Reading mutations in a minibinder for ribosomal protein L11 methyltransferase

A tryptophan, with a second one a helical turn away, is the landmark of this site on ribosomal protein L11 methyltransferase from Bacteroidota. The site also takes in strands bearing tyrosines and many acidic side chains. Our binder has 66 residues, arranged as two helices joined by a loop.

Target sequence: MNYSELQLRLSPDYTDILTAELAELGYESFVETDEGLNAYIIEAAFNEQAVQELIGKYAAQTAIAYEVNSLEKRNWNAEWERSYEPIEVGVGPESSVRVRASFHTSESTGGSGPFRYDIVIDPKMSFGTGHHETTAMMLEQQLGLDFEGKAVLDVGSGTGILAILAAKMGARDVLAFDIEEWAVENARENAELNDCPQVKVFMGTIANVDPASQYEIILANINRNVLLAEIPTYTHLLTENGHLVVSGFYEQDAADIEQKAVEAGLVMTKRLITNQWTSLSFYKR

Starting binder sequence: LEELKARLAEMEEIYARFSLLFKRFDQDPYLRGGKRMKANIEMIAMIQAVAIVDLKRQIREAEAAQ

The predicted pose of the binder on its target:
């Protein structure tokens, strides 16, 4: 069974209208894009004349361009599940973590599983969920640190993966934040799913963190420009003997990140690189 | 049949959240993590959309066989 992808380029003002019109023509799934809308139908039900008539109906109001692609039959359910593969980091039963979706069965978690830490993440927000090299490197850095009884700050929580691992590793308090409401909601849901009530998530920026607060560990998996701007603030918020762990940049930017951290008074302790993605760990004396 | 319907409901919920993220992608400075991240989201969205169409077909076929 092949599928047709109808790619429309149209004004955002007409996206809802065309979605409704195409649904009446038998299109069963839709993706809004930067340029308009993609719609999906079984190839046997595709009718290009109907598409041309629909576009012509709106020609006086707006220009609509289209392309049609044939998509081959595949096991698309298996393709979707494969696009969200678990992250597995570390070695041995005492220093290892798996990040998985709820639809991945946990095969051995009842006291002798293959992973010390098992994190379940809501797959609805798989973007940044642990399929990315930076998340894997941050988890690896965390496995090398002592979280027991410590206060932790997670800058740019995303789905909450890093904060949840910190909590599972024994952190006393974990404060996380993100600028996006969907990320905050998802991180709160994931923290609850993993039974981590010490993880608190708020919507905001670093400016909303109490400047008098102190953290033994700060985690930041965020882009280069934000890191360069905010590292001095992270350094202020760190306790003596505290650790800053960062990722979200390429190897070519690592020197600038390191320079900024050293200028702020930190000492680099570890570097990880995977497919040009880089993570740096720092210590405050 | 009921397993197929439950799977479809799950996938439609996941798609709805991806659709909201995708709509706001270029407006969010923290989500502009390079061309690779955007391409991954677009590919996952397409895969999900086609999987939804295929699940709906399987449900219709299962219902017709009853």
């Amino acid at each position: 069974m092949n599928y047709s992808e109808l790619q429309l380029r149209l004004s955002p003002d007409y996206t809802d209208i065309l979605t409704a019109e195409l649904a009446e023509l038998g299109y069963e799934s839709f993706v809004e894009t930067d340029e308009g809308l993609n719609a999906y139908i079984i190839e046997a039900a595709f009718n290009e004349q109907a598409v041309q008539e629909l576009i012509g109906k709106y020609a006086a109001q707006t220009a609509i361009a289209y392309e049609v692609n044939s998509l081959e039959k595949r096991n698309w359910n298996a393709e979707w599940e494969r696009s969200y593969e678990p992250i597995e980091v570390g070695v041995g039963p005492e220093s290892s973590v798996r990040v998985r979706a709820s639809f991945h069965t946990s095969e051995s978690t009842g006291g002798s599983g293959p992973f010390r830490y098992d994190i379940v993440i809501d797959p609805k927000m798989s973007f940044g969920t642990g399929h990315h090299e930076t998340t894997a490197m941050m988890l690896e850095q965390q496995l090398g640190l002592d979280f027991e009884g410590k206060a932790v700050l997670d800058v740019g929580s995303g789905t909450g993966i890093l904060a949840i691992l910190a909590a599972k590793m024994g952190a006393r308090d974990v404060l996380a934040f993100d600028i996006e409401e969907w990320a905050v909601e998802n991180a709160r849901e994931n923290a609850e799913l993993n039974d981590c009530p010490q993880v608190k998530v708020f919507m905001g920026t670093i400016a909303n963190v109490d400047p008098a607060s102190q953290y033994e560990i700060i985690l930041a998996n965020i882009n280069r420009n934000v890191l360069l701007a905010e590292i001095p603030t992270y350094t202020h918020l760190l306790t003596e003997n505290g650790h800053l762990v960062v990722s979200g940049f390429y190897e070519q930017d690592a020197a600038d990140i390191e320079q900024k951290a050293v200028e702020a008074g930190l000492v680099m302790t570890k570097r990880l690189i995977t497919n040009q993605w880089t993570s740096l760990s720092f210590y405050k004396r | 049949l009921e397993e197929l319907k439950a799977r479809l409901a799950e996938m439609e919920e996941i798609y709805a959240r991806f659709s909201l993220l995708f709509k706001r992608f270029d407006q969010d400075p923290y989500l502009r993590g390079g061309k690779r991240m955007k391409a991954n989201i677009e590919m996952i969205a397409m895969i999900q959309a086609v999987a939804i169409v295929d699940l709906k077909r399987q449900i219709r076929e299962a219902e017709a066989a009853q």

Every structure and every effect on binding described here is a computed prediction, presumably a reasonable guess, and none has been measured. Mutations are always in the binder, and each variant is built from and compared with the best design so far, called the working design.

1. Binder R17, in the first helix, lies against target K124 and M125 and forms a salt bridge with E189. Would R17F disrupt binding to the target? Yes, binding is predicted to suffer. The variant cannot be placed on the target with confidence, so its contacts are unknown. Phenylalanine has no charge to offer E189, which may explain the setback. We keep R17.

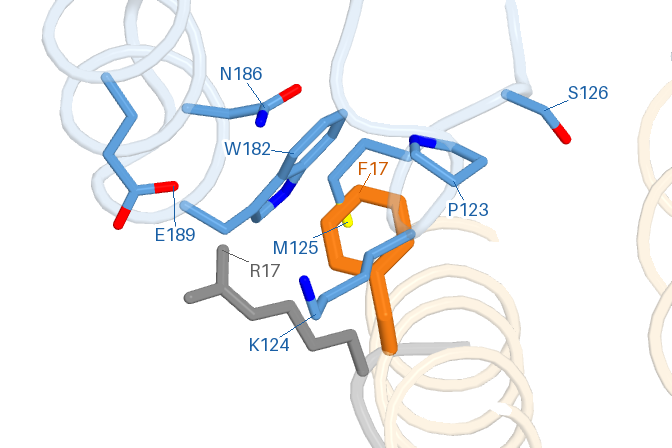
R17F is laid onto the earlier design's pose, with the old side chain in gray, the new one in orange, and target residues including K124, M125 and E189 in blue. Here and below, any dashes link polar atoms that lie close in one sampled model; the text follows the consensus of the predictions, so the two can differ.

2. Isoleucine puts a smaller, branched side chain in place of the same arginine beside target K124, M125 and E189. If we make R17I, do we lose affinity? Yes, predicted affinity falls. Again no reliable bound arrangement emerges. Since differently shaped hydrophobic residues both fare worse, the likely cause is the loss of arginine's charge and reach. The starting sequence remains the working design.

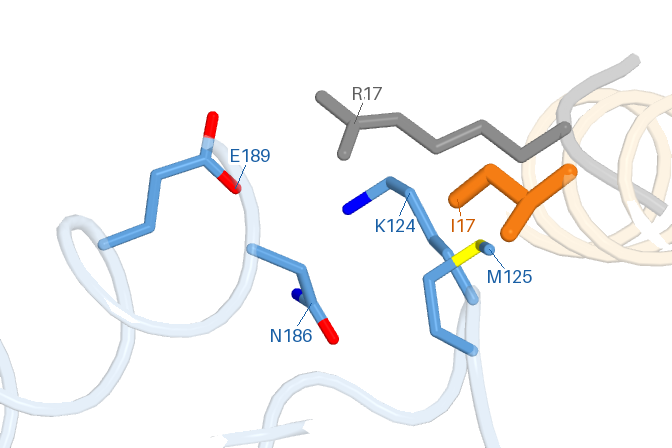
R17I is laid onto the earlier design's pose beside target K124, M125, N186 and E189.

3. In the second helix, binder V50 nestles among the rings of target Y3, Y40 and W76. Does binding get worse or better with the V50W variant? Worse, the prediction says. It offers no trustworthy complex to inspect, but a space that suits valine is plausibly too tight for tryptophan. V50 stays.

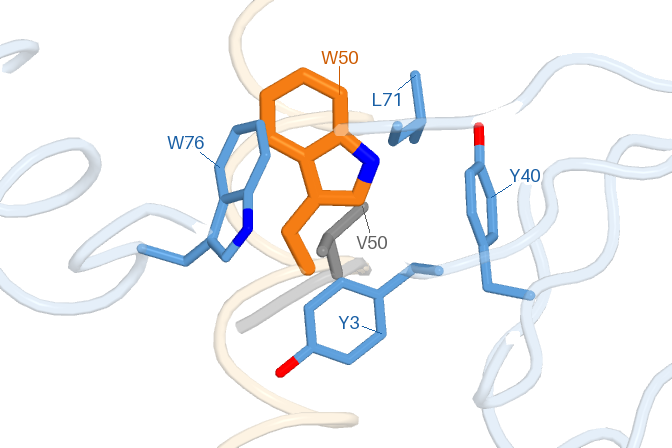
V50W is laid onto the earlier design's pose among target Y3, Y40, L71 and W76.

4. One turn away, binder M46 rests on target Y40. How is the thermodynamic favourability of binding affected by M46K? It is computed to be essentially unaffected. The lysine only grazes target E5, V31 and Y40. Elsewhere, binder R17 gains contact with target W182, while binder E10 comes near the similarly charged target D122. Small gains and losses may cancel, and the mutation is not carried forward.

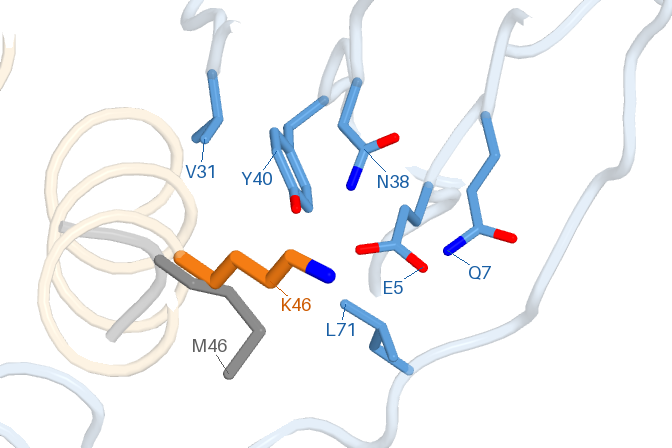
M46K is shown with target residues including E5, V31, Y40 and L71.

5. Binder D26, in the first helix, sits close to another aspartate, target D34. Would D26R disrupt binding to the target? No, it is predicted to enhance binding. The arginine lies along target E32, T33 and D34, forms salt bridges with E32 and D34, and hydrogen-bonds to the E32 backbone. Binder M46 also picks up target L71. The gain probably comes from turning repulsion into attraction at this acidic patch. D26R enters the working design.

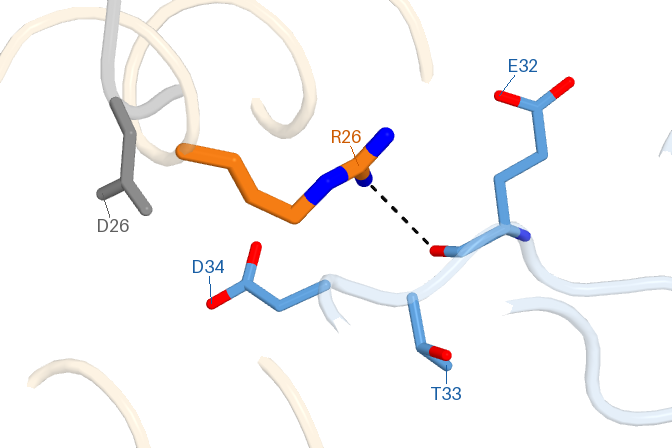
D26R is shown with target E32, T33 and D34.

6. Binder L55, in the second helix, has no consistent partner on the target in the working design. If we make L55T, do we lose affinity? No, modelled affinity is about the same. The threonine just brushes target N77. Binder R7 and A51 gain contact with target W80 as binder I47 loses it, and binder E13 meets target K124. Position 55 seems too peripheral for this swap to matter, and we retain leucine.

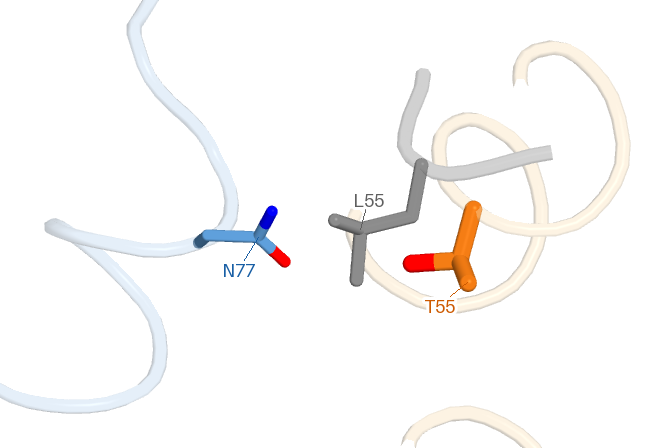
L55T is shown with target N77.

7. We return to binder V50, still surrounded by target Y3, Y40 and W76. Can you tell whether binding gets worse or better with V50Y? Far worse, by prediction. As with tryptophan, the binder finds no dependable placement. Both results suggest that this aromatic pocket lacks room for another large ring, however compatible the chemistry may look. The working design keeps valine.

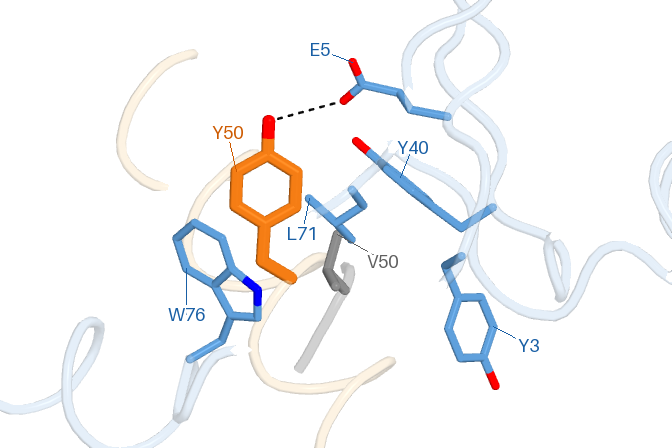
V50Y is shown with target Y3, E5, Y40, L71 and W76.

8. Next door, binder A51 makes only glancing contact with target W76 and N77. How is the thermodynamic favourability of binding affected by A51Y? It is predicted to go up. The tyrosine settles against target W76, N77 and W80 and hydrogen-bonds to N77. Farther off, Y30 in the binder's loop gains contact with target F249 and Y250, including a hydrogen bond to the Y250 backbone. Alanine apparently leaves room that a ring can fill, so the same amino acid can fare very differently at adjacent positions. We carry A51Y forward.

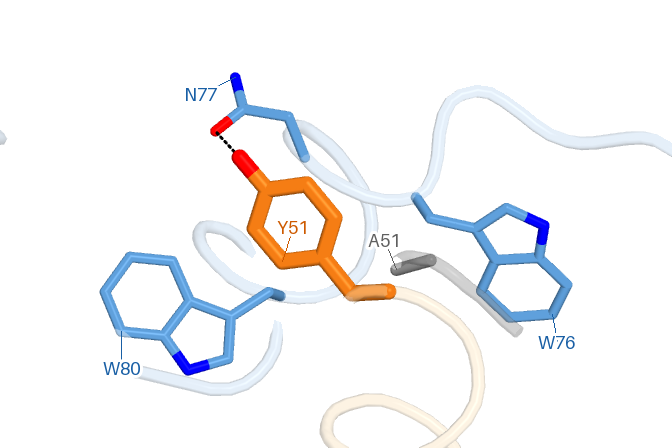
A51Y is shown with target W76, N77 and W80.

9. In the binder's loop, L31 skims target Y250 and W277. Would L31Y disrupt binding to the target? No, modelled binding looks undisturbed. The tyrosine finds no lasting contact, and neighbouring binder Y30 stops leaning on target Y250. Neither side chain at position 31 engages the target firmly, which may be why so little changes. L31 remains.

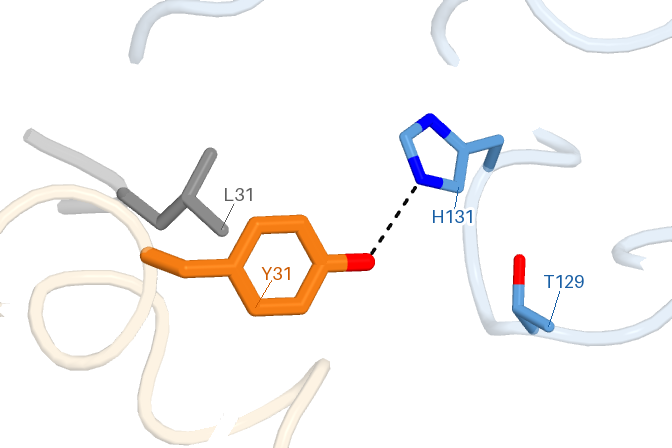
L31Y is shown with target T129 and H131, with the old binder laid onto the new pose.

10. Binder I41, in the second helix, lightly touches G128 in a target loop. If we make I41F, do we lose affinity? No, we are predicted to gain it. The phenylalanine only grazes target F127, while binder R57 gains a hydrogen bond to target Y3 elsewhere. These modest changes do not clearly explain the improvement. I41F joins the working design.

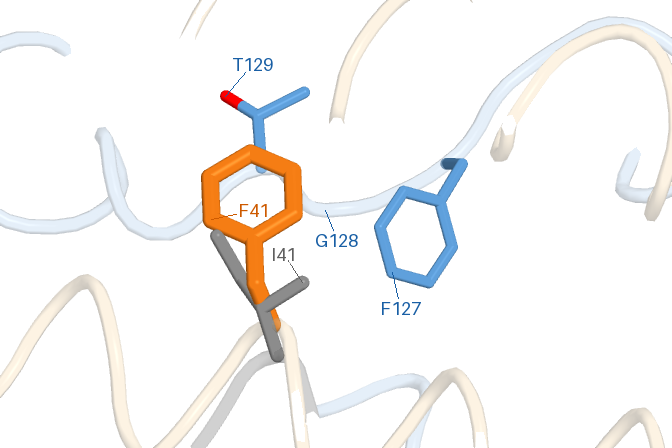
I41F is shown with target F127, G128 and T129.

11. Binder Y15, in the first helix, hydrogen-bonds to the backbone of target F30 and presses against V31. Does binding get worse or better with the Y15H variant? Better, according to the prediction. Histidine keeps the hydrogen bond but gives up the V31 contact, and binder R7 loses touch with target W80. A smaller polar ring may sit more comfortably beside this strand, though the contacts alone do not account for the gain. We adopt Y15H.

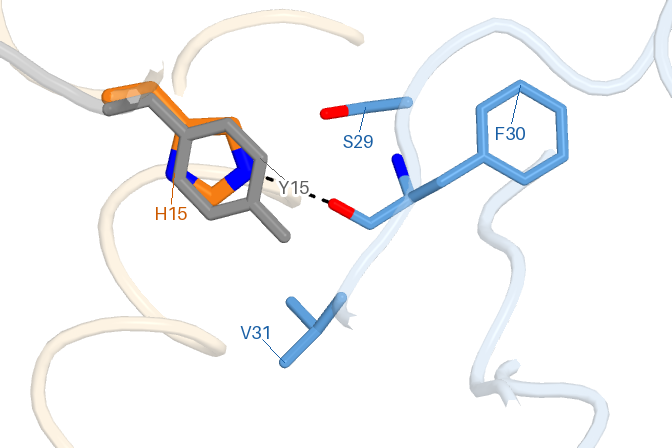
Y15H is shown with target S29, F30 and V31.

12. Late in the second helix, binder K56 lies against target E28 and hydrogen-bonds to its backbone. How is the thermodynamic favourability of binding affected by K56E? It is computed to drop sharply. No convincing complex is obtained. Glutamate cannot donate lysine's hydrogen bond and would bring a negative charge up to E28, so both effects probably contribute. K56 stays.

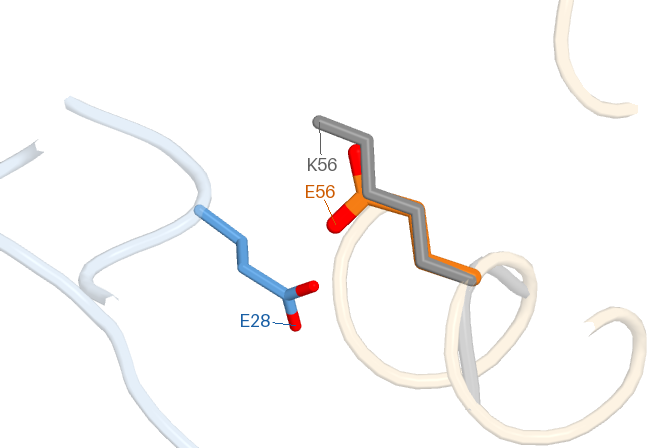
K56E is laid onto the earlier design's pose beside target E28.

13. Binder L21, in the first helix, sits against target S126, F127 and W182. Would L21A disrupt binding to the target? No, predicted binding is about the same. Alanine holds none of those contacts steadily, which suggests that the leucine's packing contributes little. A visible contact is not always an important one. With nothing gained, the working design keeps L21.

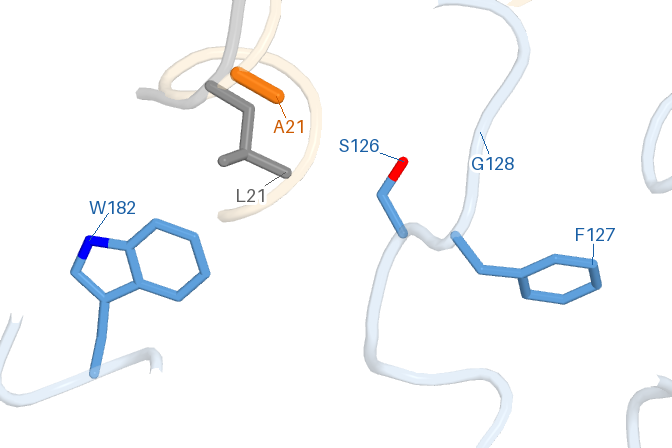
L21A is shown with target S126, F127, G128 and W182.

14. Neither G34 in the binder's loop nor M43 in its second helix is in regular contact with the target. If we make G34D/M43R, do we lose affinity? No, predicted affinity rises. The binder's new D34 hydrogen-bonds to target Y250, and its R43 just reaches target S83. The hydrogen bond may help, as may an arginine facing an acidic protein, but the mutations arrive together and neither can take the credit alone. Both are kept.

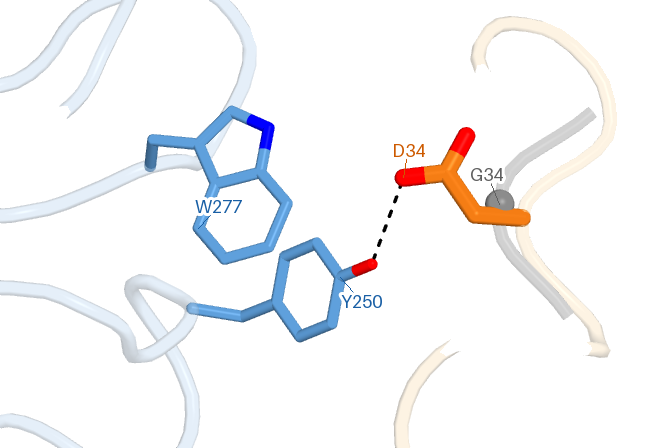
G34D is shown with target Y250 and W277.

The best design overall is therefore Y15H/D26R/G34D/I41F/M43R/A51Y. It is predicted to bind far better than the starting design, and its interface is modelled with confidence.

Final binder sequence: LEELKARLAEMEEIHARFSLLFKRFRQDPYLRGDKRMKANFERIAMIQAVYIVDLKRQIREAEAAQ

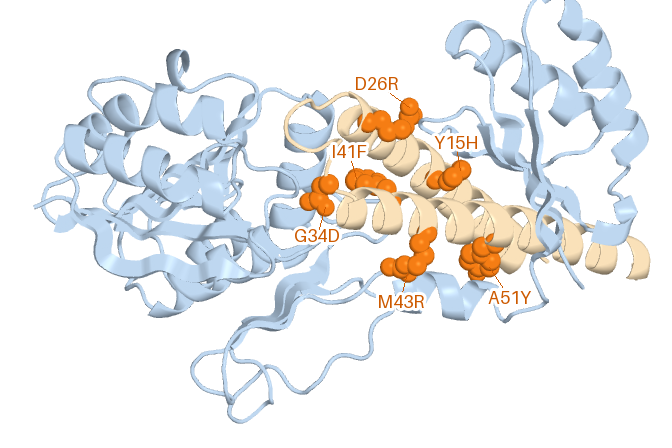
The whole final complex is shown with the target in pale blue, the binder in pale orange, and the side chains that differ from the start as orange spheres.

What, then, does this target want from a binder? At its aromatic surface, the predictions favour side chains sized to the available room. That means a compact valine at binder position 50, among target Y3, Y40 and W76, and a tyrosine at position 51 that spreads over W76 and W80 while hydrogen-bonding to N77. They also prefer histidine to tyrosine at binder position 15, bonded to the target F30 backbone, and phenylalanine to isoleucine at position 41, which in the final complex rests on target T129 and G130.

Near the target's acidic residues, the predictions favour long, positively charged side chains: binder R26 by target E32 and D34, and binder K56 by target E28. Arginine is also preferred at binder position 17 in the starting design, although it shows no steady contact in the final complex. Binder D34 and R43 are supported only as a pair, while positions 21, 31, 46 and 55 tolerate the one substitution tried at each. The changes to avoid, on these predictions, are a hydrophobic replacement at position 17, a bulky aromatic ring at 50 and a negative charge at 56.